# Pairing strands with a *Providencia rettgeri* fimbrial protein

An exposed β-strand edge presents backbone amides and carbonyls that need hydrogen-bond partners, with greasy side chains pointing to one side and often polar ones to the other. A binder has to satisfy all of these in one register. This site, on a fimbrial protein from *Providencia rettgeri*, offered two such edges to a 92-residue minibinder. All structures and outcomes here were computed rather than measured, so the predicted effects on binding may be mistaken.

Target sequence: MKLKNCPVGTTKAVMKISGTPDSTITEHFINNGTAKNVALNLANTGNKTTIKNGDTITANVNTQTRNVEIPLSARVSGYGSGMVAGSFKSHLEFTFTYQ

Starting binder: MLKIYFDLEADVPPKNGKFEIEVIFTIFPDYVKLKELTVRYKDEKGKLKEKKVKFKNIVVKIGEEKFKLREEIILDDGEKVNIPIYISIEED

In silico complex, binder last:
Amino acid sequence: MKLKNCPVGTTKAVMKISGTPDSTITEHFINNGTAKNVALNLANTGNKTTIKNGDTITANVNTQTRNVEIPLSARVSGYGSGMVAGSFKSHLEFTFTYQ
Amino acid sequence: MLKIYFDLEADVPPKNGKFEIEVIFTIFPDYVKLKELTVRYKDEKGKLKEKKVKFKNIVVKIGEEKFKLREEIILDDGEKVNIPIYISIEED
């Protein structure tokens, strides 16, 4: 099992977010289920800034502890004329690289 | 390089006006920690309601196996909402 912390010698972590954008609210991610007028809103929990497909987040690695934390919120919410009941399914991918 | 796969699934019930699910989680260098799950909705009288689950030690580590969390939230009217969350972490 890998160490809990970033690799030795790293100073930055870069995270890229990938998913399928919603066709109505392109800053959100599509529902692959049957519920309508609903999408996934990914955001940074600190400042509530929406994170969209293809965005990157760079975080400084604490050089003493080799820790980095990226706090996130994934919110299922309706838009437009309101939700239509059904299933919700959304998929996100996060890619981490270290510098 | 790490890849994190995150799937959020749920049944969206027929609620007038508002139904919202929020998952709070933190990504660390080699794990993901689930912190809390909140469901917000309007009841039959139109009042805003909230149900919150705070997780103590739900930590997803690097591995080939997909982590599954199955939360069931019981609303004030007795309706059950199932919210499975799937997370896996791979190293490339």
């Amino acid at each position: 099992m890998k160490l809990k912390n970033c690799p030795v010698g790293t100073t930055k972590a870069v995270m890229k977010i990938s998913g399928t954008p919603d066709s109505t609210i392109t800053e959100h991610f599509i529902n692959n289920g049957t519920a309508k007028n609903v999408a996934l809103n990914l955001a940074n929990t600190g400042n509530k800034t929406t994170i969209k497909n293809g965005d990157t987040i760079t975080a400084n690695v604490n050089t003493q502890t080799r820790n980095v934390e990226i706090p996130l919120s994934a919110r299922v919410s309706g838009y437009g004329s309101g939700m239509v009941a059904g299933s919700f399914k959304s998929h996100l991918e996060f890619t981490f690289t270290y510098q | 390089m790490l890849k994190i796969y995150f799937d959020l699934e749920a049944d969206v019930p027929p609620k007038n006006g508002k139904f919202e699910i929020e998952v709070i989680f933190t990504i660390f260098p080699d794990y993901v920690k689930l912190k809390e799950l909140t469901v917000r909705y309007k009841d039959e009288k139109g009042k805003l309601k909230e149900k919150k689950v705070k997780f103590k030690n739900i930590v997803v580590k690097i591995g080939e196996e997909k982590f599954k969390l199955r939360e069931e939230i019981i609303l004030d009217d007795g309706e059950k909402v199932n919210i499975p969350i799937y997370i896996s972490i791979e190293e490339d």

In the starting model, the binder's first strand paired with the target from Gly86 to Phe96, and its second strand paired from Ile70 to Val76. The loop after the second strand lay near the target's Asn5, Val68 and Tyr98. Each mutant was made from, and compared with, the best design so far, called the template.

## 1. I4V

The calculation was indifferent to I4V, and the template stayed. In the binder's first strand, valine kept isoleucine's backbone hydrogen bond and side-chain contact with target Phe94. Both residues are β-branched and suit a strand, so the extra carbon seemed dispensable.

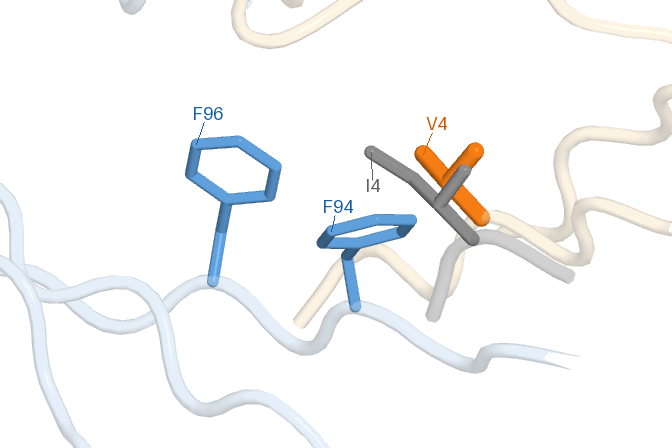
Binder change I4V beside target Phe94 and Phe96, with the old side chain gray, the new one orange and target residues blue. Each close-up shows one of several predicted models, with close polar atoms joined by dashes; a bond that most other predictions lack is treated as absent in the text.

## 2. P29L

P29L was favored by the calculation and became the template. In the loop after the second strand, proline had touched target Asn5, Cys6, Val68 and Tyr98. Leucine gave up Asn5, added Asn67 and Phe96, and moved its backbone hydrogen bond from Tyr98 to Asn67. Binder Phe28 and Asp30 also reached target Asn67. Removing proline's ring frees an amide and loosens the backbone, which may have let the loop settle against the target.

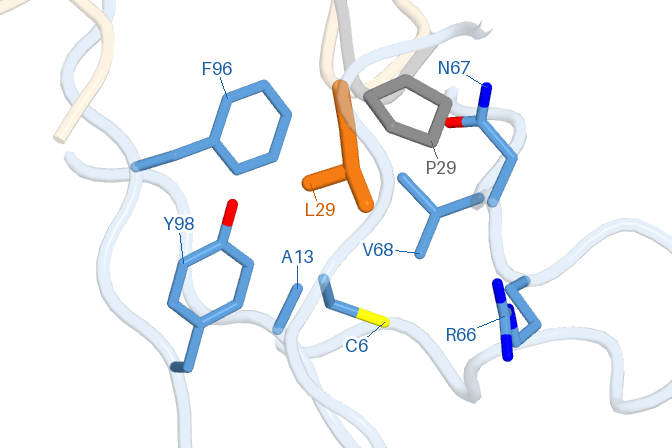
P29L with target Cys6, Asn67, Val68, Phe96 and Tyr98.

## 3. F6M, D7S, L8H

Together, F6M, D7S and L8H were strongly disfavored. These first-strand positions kept their hydrogen bonds, but Met6 lost phenylalanine's contacts with target Ala74, Leu92 and Phe94, Ser7 no longer lay against target His91, and His8 lost target Val76. Binder Ile21 also left that valine. Strand pairing was apparently insufficient without the side-chain packing, though no single change could be blamed.

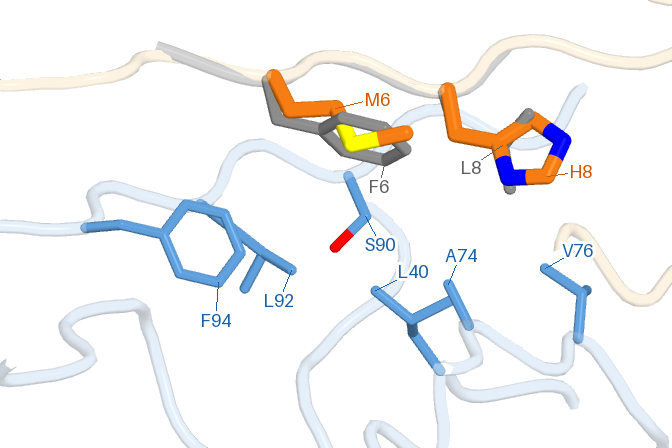
F6M and L8H with target Ala74, Val76, Leu92 and Phe94.

## 4. I24P, T26A, F28V

The mutant carrying I24P, T26A and F28V was heavily disfavored. Along the second strand, Pro24 only grazed target Ser73, Ala26 lost target Pro71, and Val28 lost target Asn67. The salt bridge from binder Lys3 to target Glu93 broke, although binder Lys33 formed one with target Glu69. Proline fits poorly within a strand and the other side chains covered less surface, so either could have contributed.

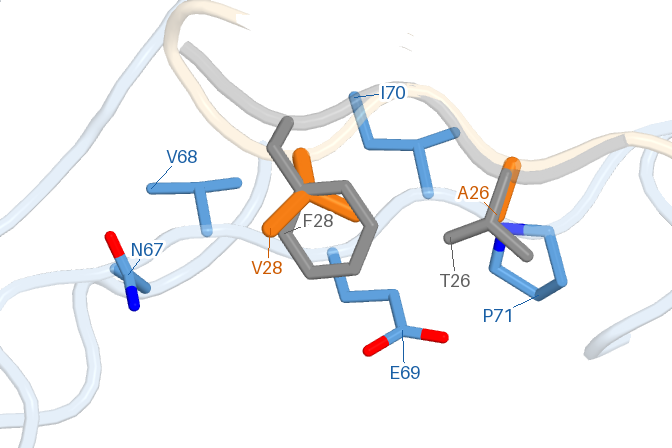
T26A and F28V with target Asn67, Glu69 and Pro71.

## 5. F6L, I21V, I27F

Combining F6L, I21V and I27F was neither favored nor disfavored, so the template was kept. Leu6, in the first strand, dropped target Ala74 but held Leu92 and Phe94. In the second strand, Val21 still met target Val76, and Phe27 took over isoleucine's contacts with target Met15, Leu72, Phe94 and Phe96. This greasy surface seemed to accept some reshuffling of hydrophobic volume.

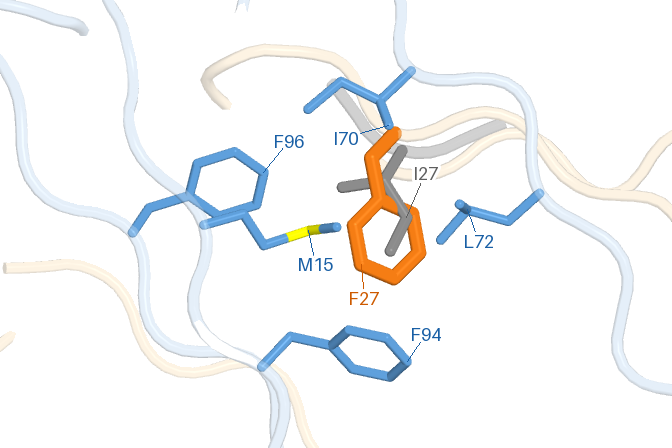
I27F with target Met15, Leu72, Phe94 and Phe96.

## 6. D30N

D30N made no appreciable difference and was not retained. The binder's loop aspartate had hydrogen-bonded to target Asn67 and the backbone of target Lys4. Asparagine kept Asn67, exchanged the Lys4 bond for one to Asn5, and touched target Leu3. With polar partners available either way, the negative charge appeared unnecessary.

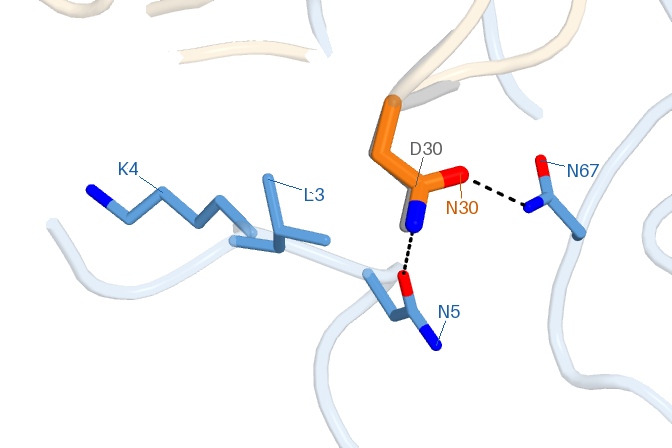
D30N with target Leu3, Lys4, Asn5 and Asn67.

## 7. Y5T

With Y5T the calculation showed no preference, leaving the template in place. Tyrosine had stretched from the first strand across target His91 and Glu93, whereas threonine reached only His91. Threonine's liking for β-strands may have offset the lost coverage on this polar face.

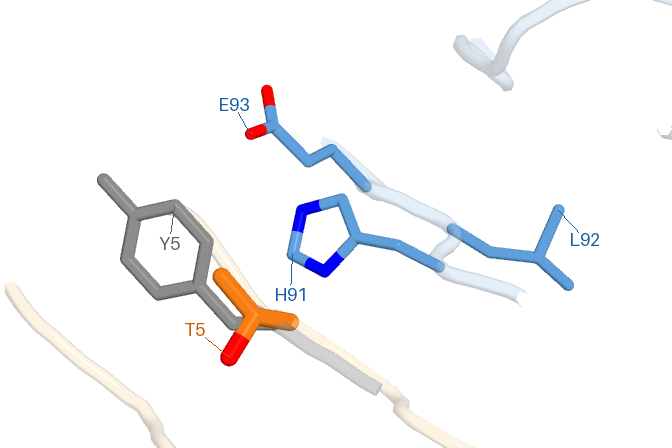
Y5T with target His91 and Glu93.

## 8. L8K, P14S, Y31I

L8K, P14S and Y31I were disfavored as a set. Lys8 kept leucine's contact with target Val76 and backbone bond to target Ser90, but brought a charge into hydrophobic surroundings. Loop residue Ser14 largely lost proline's contact with target Ala85, while third-strand position 31 stayed peripheral. Binder Ile21 lost target Val76, and binder Lys3 lost its salt bridge. The new charge was a plausible cause, but was not tested alone.

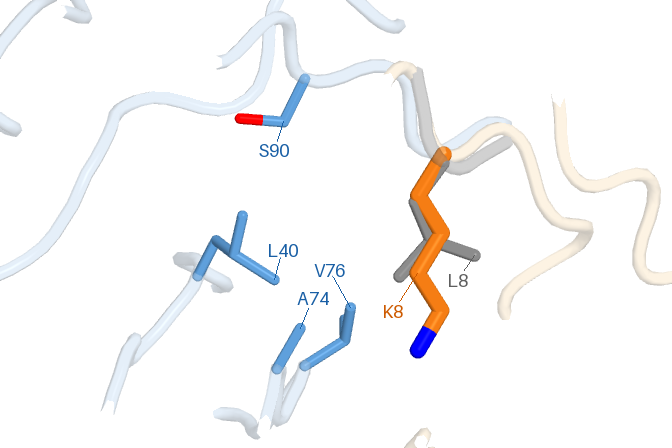
L8K with target Leu40, Ala74, Val76 and Ser90.

## 9. K3R, A10F, F25R

The calculation disfavored K3R, A10F and F25R together by a wide margin. In the first strand, Arg3 did not reproduce lysine's salt bridge to target Glu93, and Phe10 reached target Val76 and Phe88 while binder Leu8 and Ile21 lost Val76. In the second, Arg25 kept its backbone bond but lost phenylalanine's packing against target Leu72 and Phe94. A broken ion pair, crowding and a charge among greasy residues were all possible costs.

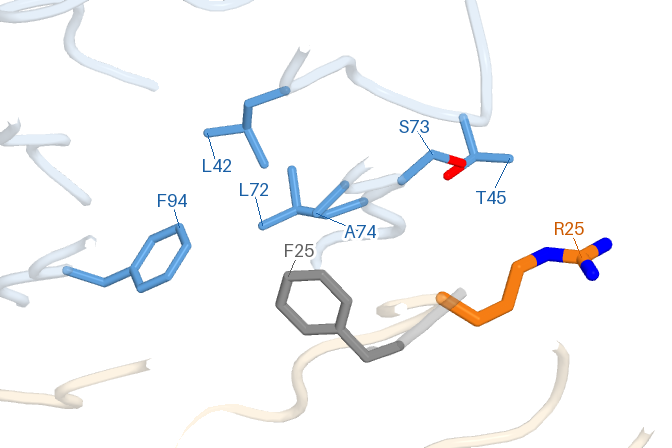
F25R with target Leu42, Leu72, Ala74 and Phe94.

## 10. M1A, L8R, I24S

M1A, L8R and I24S, made together, were sharply disfavored. Ala1, at the start of the first strand, and Ser24, in the second, scarcely reached their former target partners, Thr95 and Ser73. Arg8 lost both leucine's close contact with target Val76 and its backbone bond to target Ser90. Binder Glu20 also lost its salt bridge to target Arg75. Arginine probably sat poorly in leucine's hydrophobic niche, though the smaller side chains may have shared the cost.

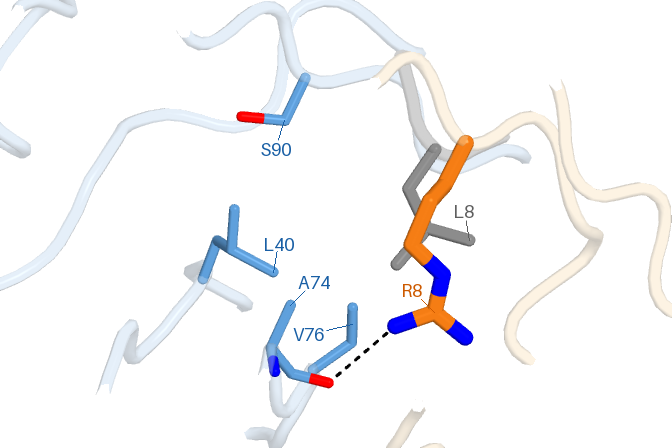
L8R with target Leu40, Ala74, Val76 and Ser90.

## 11. F19Y, L29R, I62M

The loop changes F19Y, L29R and I62M came out level with the template and were not adopted. Tyr19 still touched target Met83, and position 62 had no lasting target contact. Arg29 lost leucine's contacts with target Cys6, Val68 and Phe96, but kept Asn67 and Tyr98 and hydrogen-bonded to the backbone of target Arg66, despite their like charges. This suggested that the earlier gain owed more to replacing proline than to leucine's greasiness.

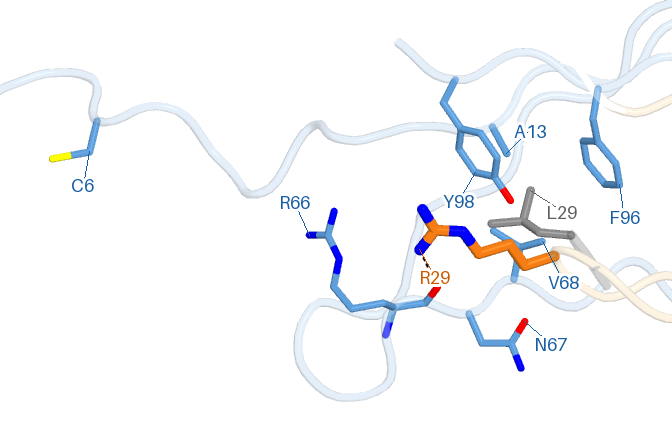
L29R with target Arg66, Asn67, Val68, Phe96 and Tyr98.

## 12. F25I

F25I was neutral in the calculation, and the template stood. Isoleucine preserved the second strand's backbone bond to target Leu72 but lost the ring's contacts with target Leu72 and Phe94. An aromatic residue was evidently optional here, perhaps because isoleucine remained nonpolar and well suited to a strand.

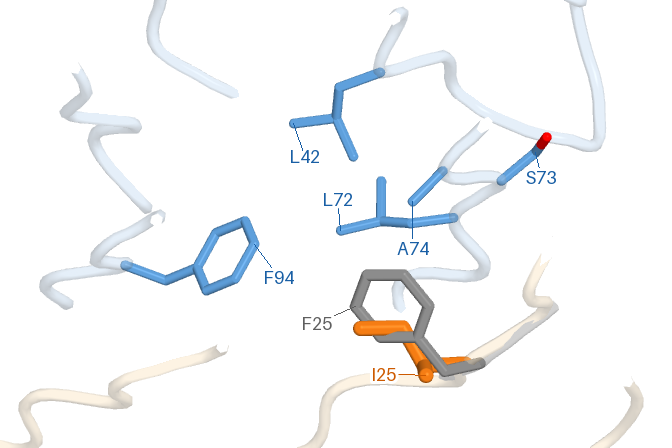
F25I with target Leu72, Ala74 and Phe94.

## 13. K3Y

On its own, K3Y was strongly disfavored. The first-strand salt bridge to target Glu93 disappeared and the binder shifted, placing Tyr3 against target Arg75 and breaking the hydrogen bond from binder Glu22 to target Ser73. Lysine's ion pair may have helped set the register, although tyrosine's bulk could also have driven the move.

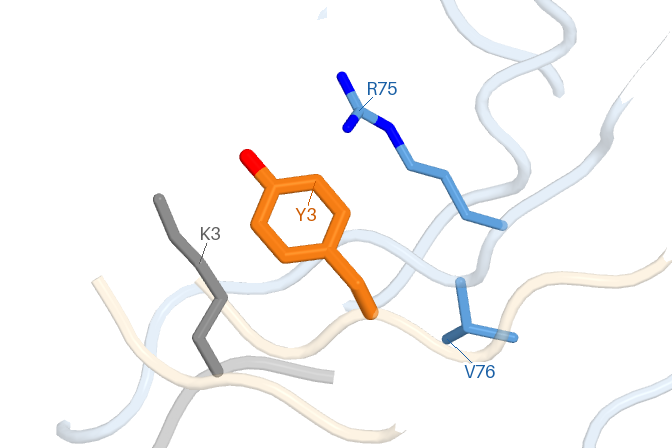
K3Y with target Arg75 and Val76, the old binder laid onto the new pose.

## 14. A10L

The calculation disfavored A10L. Alanine had contributed only a first-strand backbone bond to target Phe88. Leucine kept this and added side-chain contacts with target Val76 and Phe88, but binder Ile21 lost Val76, as it had with Phe10. A larger residue here probably crowded its neighbors out of space they already used well.

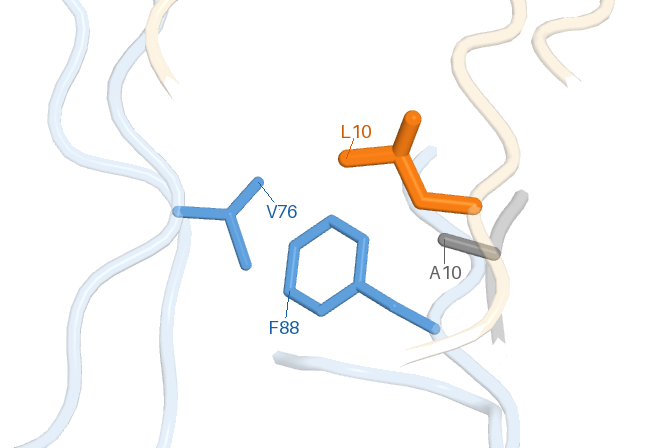
A10L with target Val76 and Phe88.

## 15. F6L, V12I, E22I

For F6L, V12I and E22I together, the calculation leaned neither way, and the template remained. In the first strand, Leu6 kept only its backbone bond, while Ile12 traded target Ala35 for Val38 and Phe88 and held Met83. Second-strand Ile22 lost glutamate's hydrogen bond to target Ser73 but still lay against target Arg75. New hydrophobic contacts, including binder Phe25 with target Leu42, may have balanced the losses.

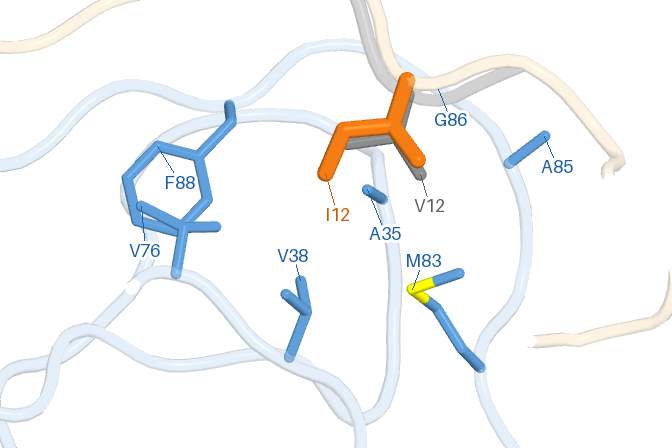
V12I with target Ala35, Val38, Met83 and Phe88.

## 16. L8M, E9R, V12A

The first-strand combination of L8M, E9R and V12A was severely disfavored. Met8 touched target Val76 but lost the backbone bond to target Ser90. Arg9 put a positive charge beside target Lys89, where glutamate had been, and Ala12 exchanged target Ala35 and Met83 for Ala85, losing the backbone bond to target Gly86. Binder Phe6 and Asp7 lost contacts too. Repulsion and poorer filling may have jointly loosened the strand.

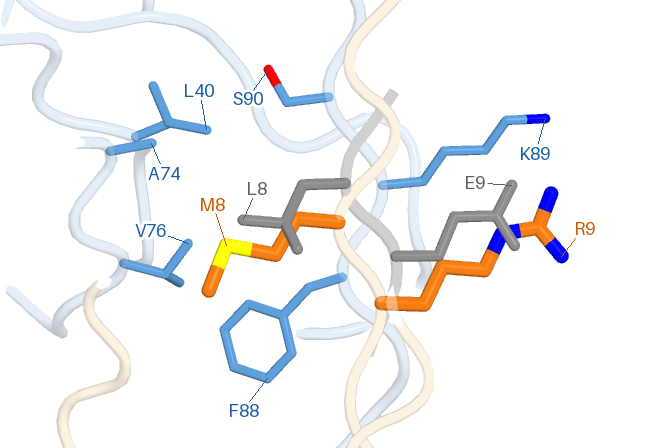
L8M and E9R with target Val76, Phe88, Lys89 and Ser90.

## 17. I4V

I4V, now in the Leu29 template, was again neither favored nor disfavored and was set aside. The first-strand valine matched isoleucine's backbone bond and packing with target Phe94, so the altered loop had apparently not changed this position's needs.

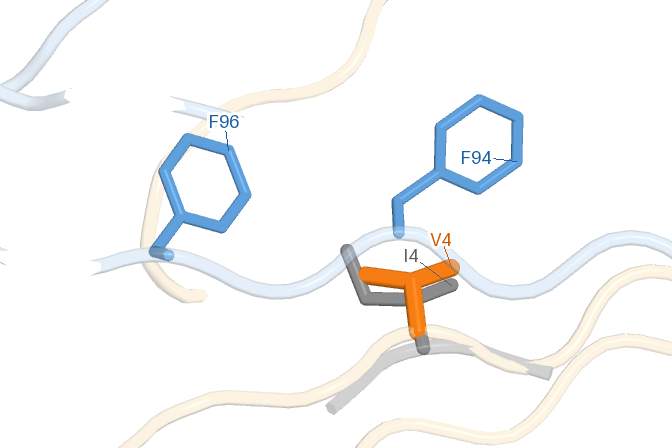
I4V with target Phe94 and Phe96.

## 18. L2I, P13K, D92N

L2I, P13K and D92N were jointly favored by the calculation, giving a new template. First-strand Leu2 had only backbone-bonded to target Phe96, whereas isoleucine also pressed against it. Loop residue Lys13 and C-terminal Asn92 made no persistent target contact, but binder Val12 gained target Phe88 and binder Pro14 gained target Met83, while binder Leu29 lost contact with target Asn67. Closer packing at both ends of the first strand may explain the gain, which could not be assigned to any one change.

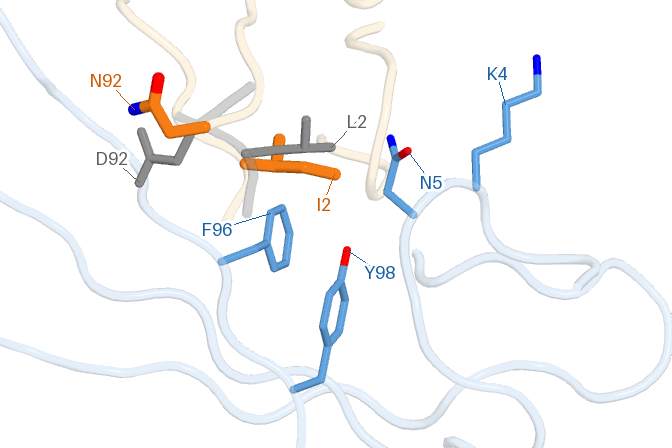
L2I and D92N with target Lys4, Asn5, Phe96 and Tyr98.

## 19. I4V

Placed in the new template, I4V left the calculated outcome essentially unchanged and was not carried forward. Valine preserved both interactions with target Phe94 even with Ile2 nearby in the first strand, so either β-branched residue appeared adequate.

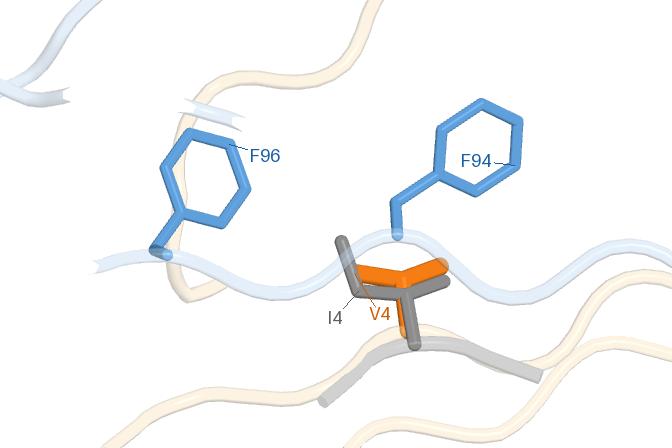
I4V beside target Phe94 and Phe96.

## The resulting design

The best design was mutant 18, carrying L2I, P13K, P29L and D92N. The calculation favored it greatly over the starting binder and predicted its interface with confidence.

Final binder: MIKIYFDLEADVKPKNGKFEIEVIFTIFLDYVKLKELTVRYKDEKGKLKEKKVKFKNIVVKIGEEKFKLREEIILDDGEKVNIPIYISIEEN

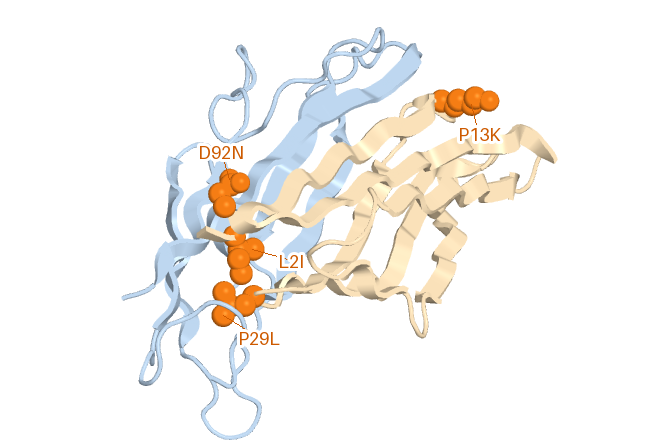
The whole final complex, with the target pale blue, the binder pale orange and side chains that differ from the start as orange spheres.

## What this target wants from a binder

The predictions favored two backbone-paired strands with hydrophobic side chains between them. Binder positions 2, 4, 6, 25 and 27 covered the target patch around Leu72, Leu92, Phe94 and Phe96, and tolerated several nonpolar exchanges. Around target Val76 and Phe88 the fit seemed tighter, favoring leucine at binder position 8, alanine at 10, and isoleucine or valine at 12 and 21. Every mutant that replaced Leu8 was disfavored, although each carried other changes.

On the polar face, the models favored binder Lys3 opposite target Glu93, and retained binder Glu20 opposite target Arg75 and binder Glu9 beside target Lys89. Binder positions 5, 22 and 30 were more forgiving, and at 29 leucine was preferred to proline.

The clearest changes to avoid, each disfavored alone, were tyrosine at binder position 3 and a bulky leucine at 10. Combined mutants also argued, less directly, against charges at binder positions 8 and 25, a positive residue at 9, and proline or smaller side chains at 24, 26 and 28.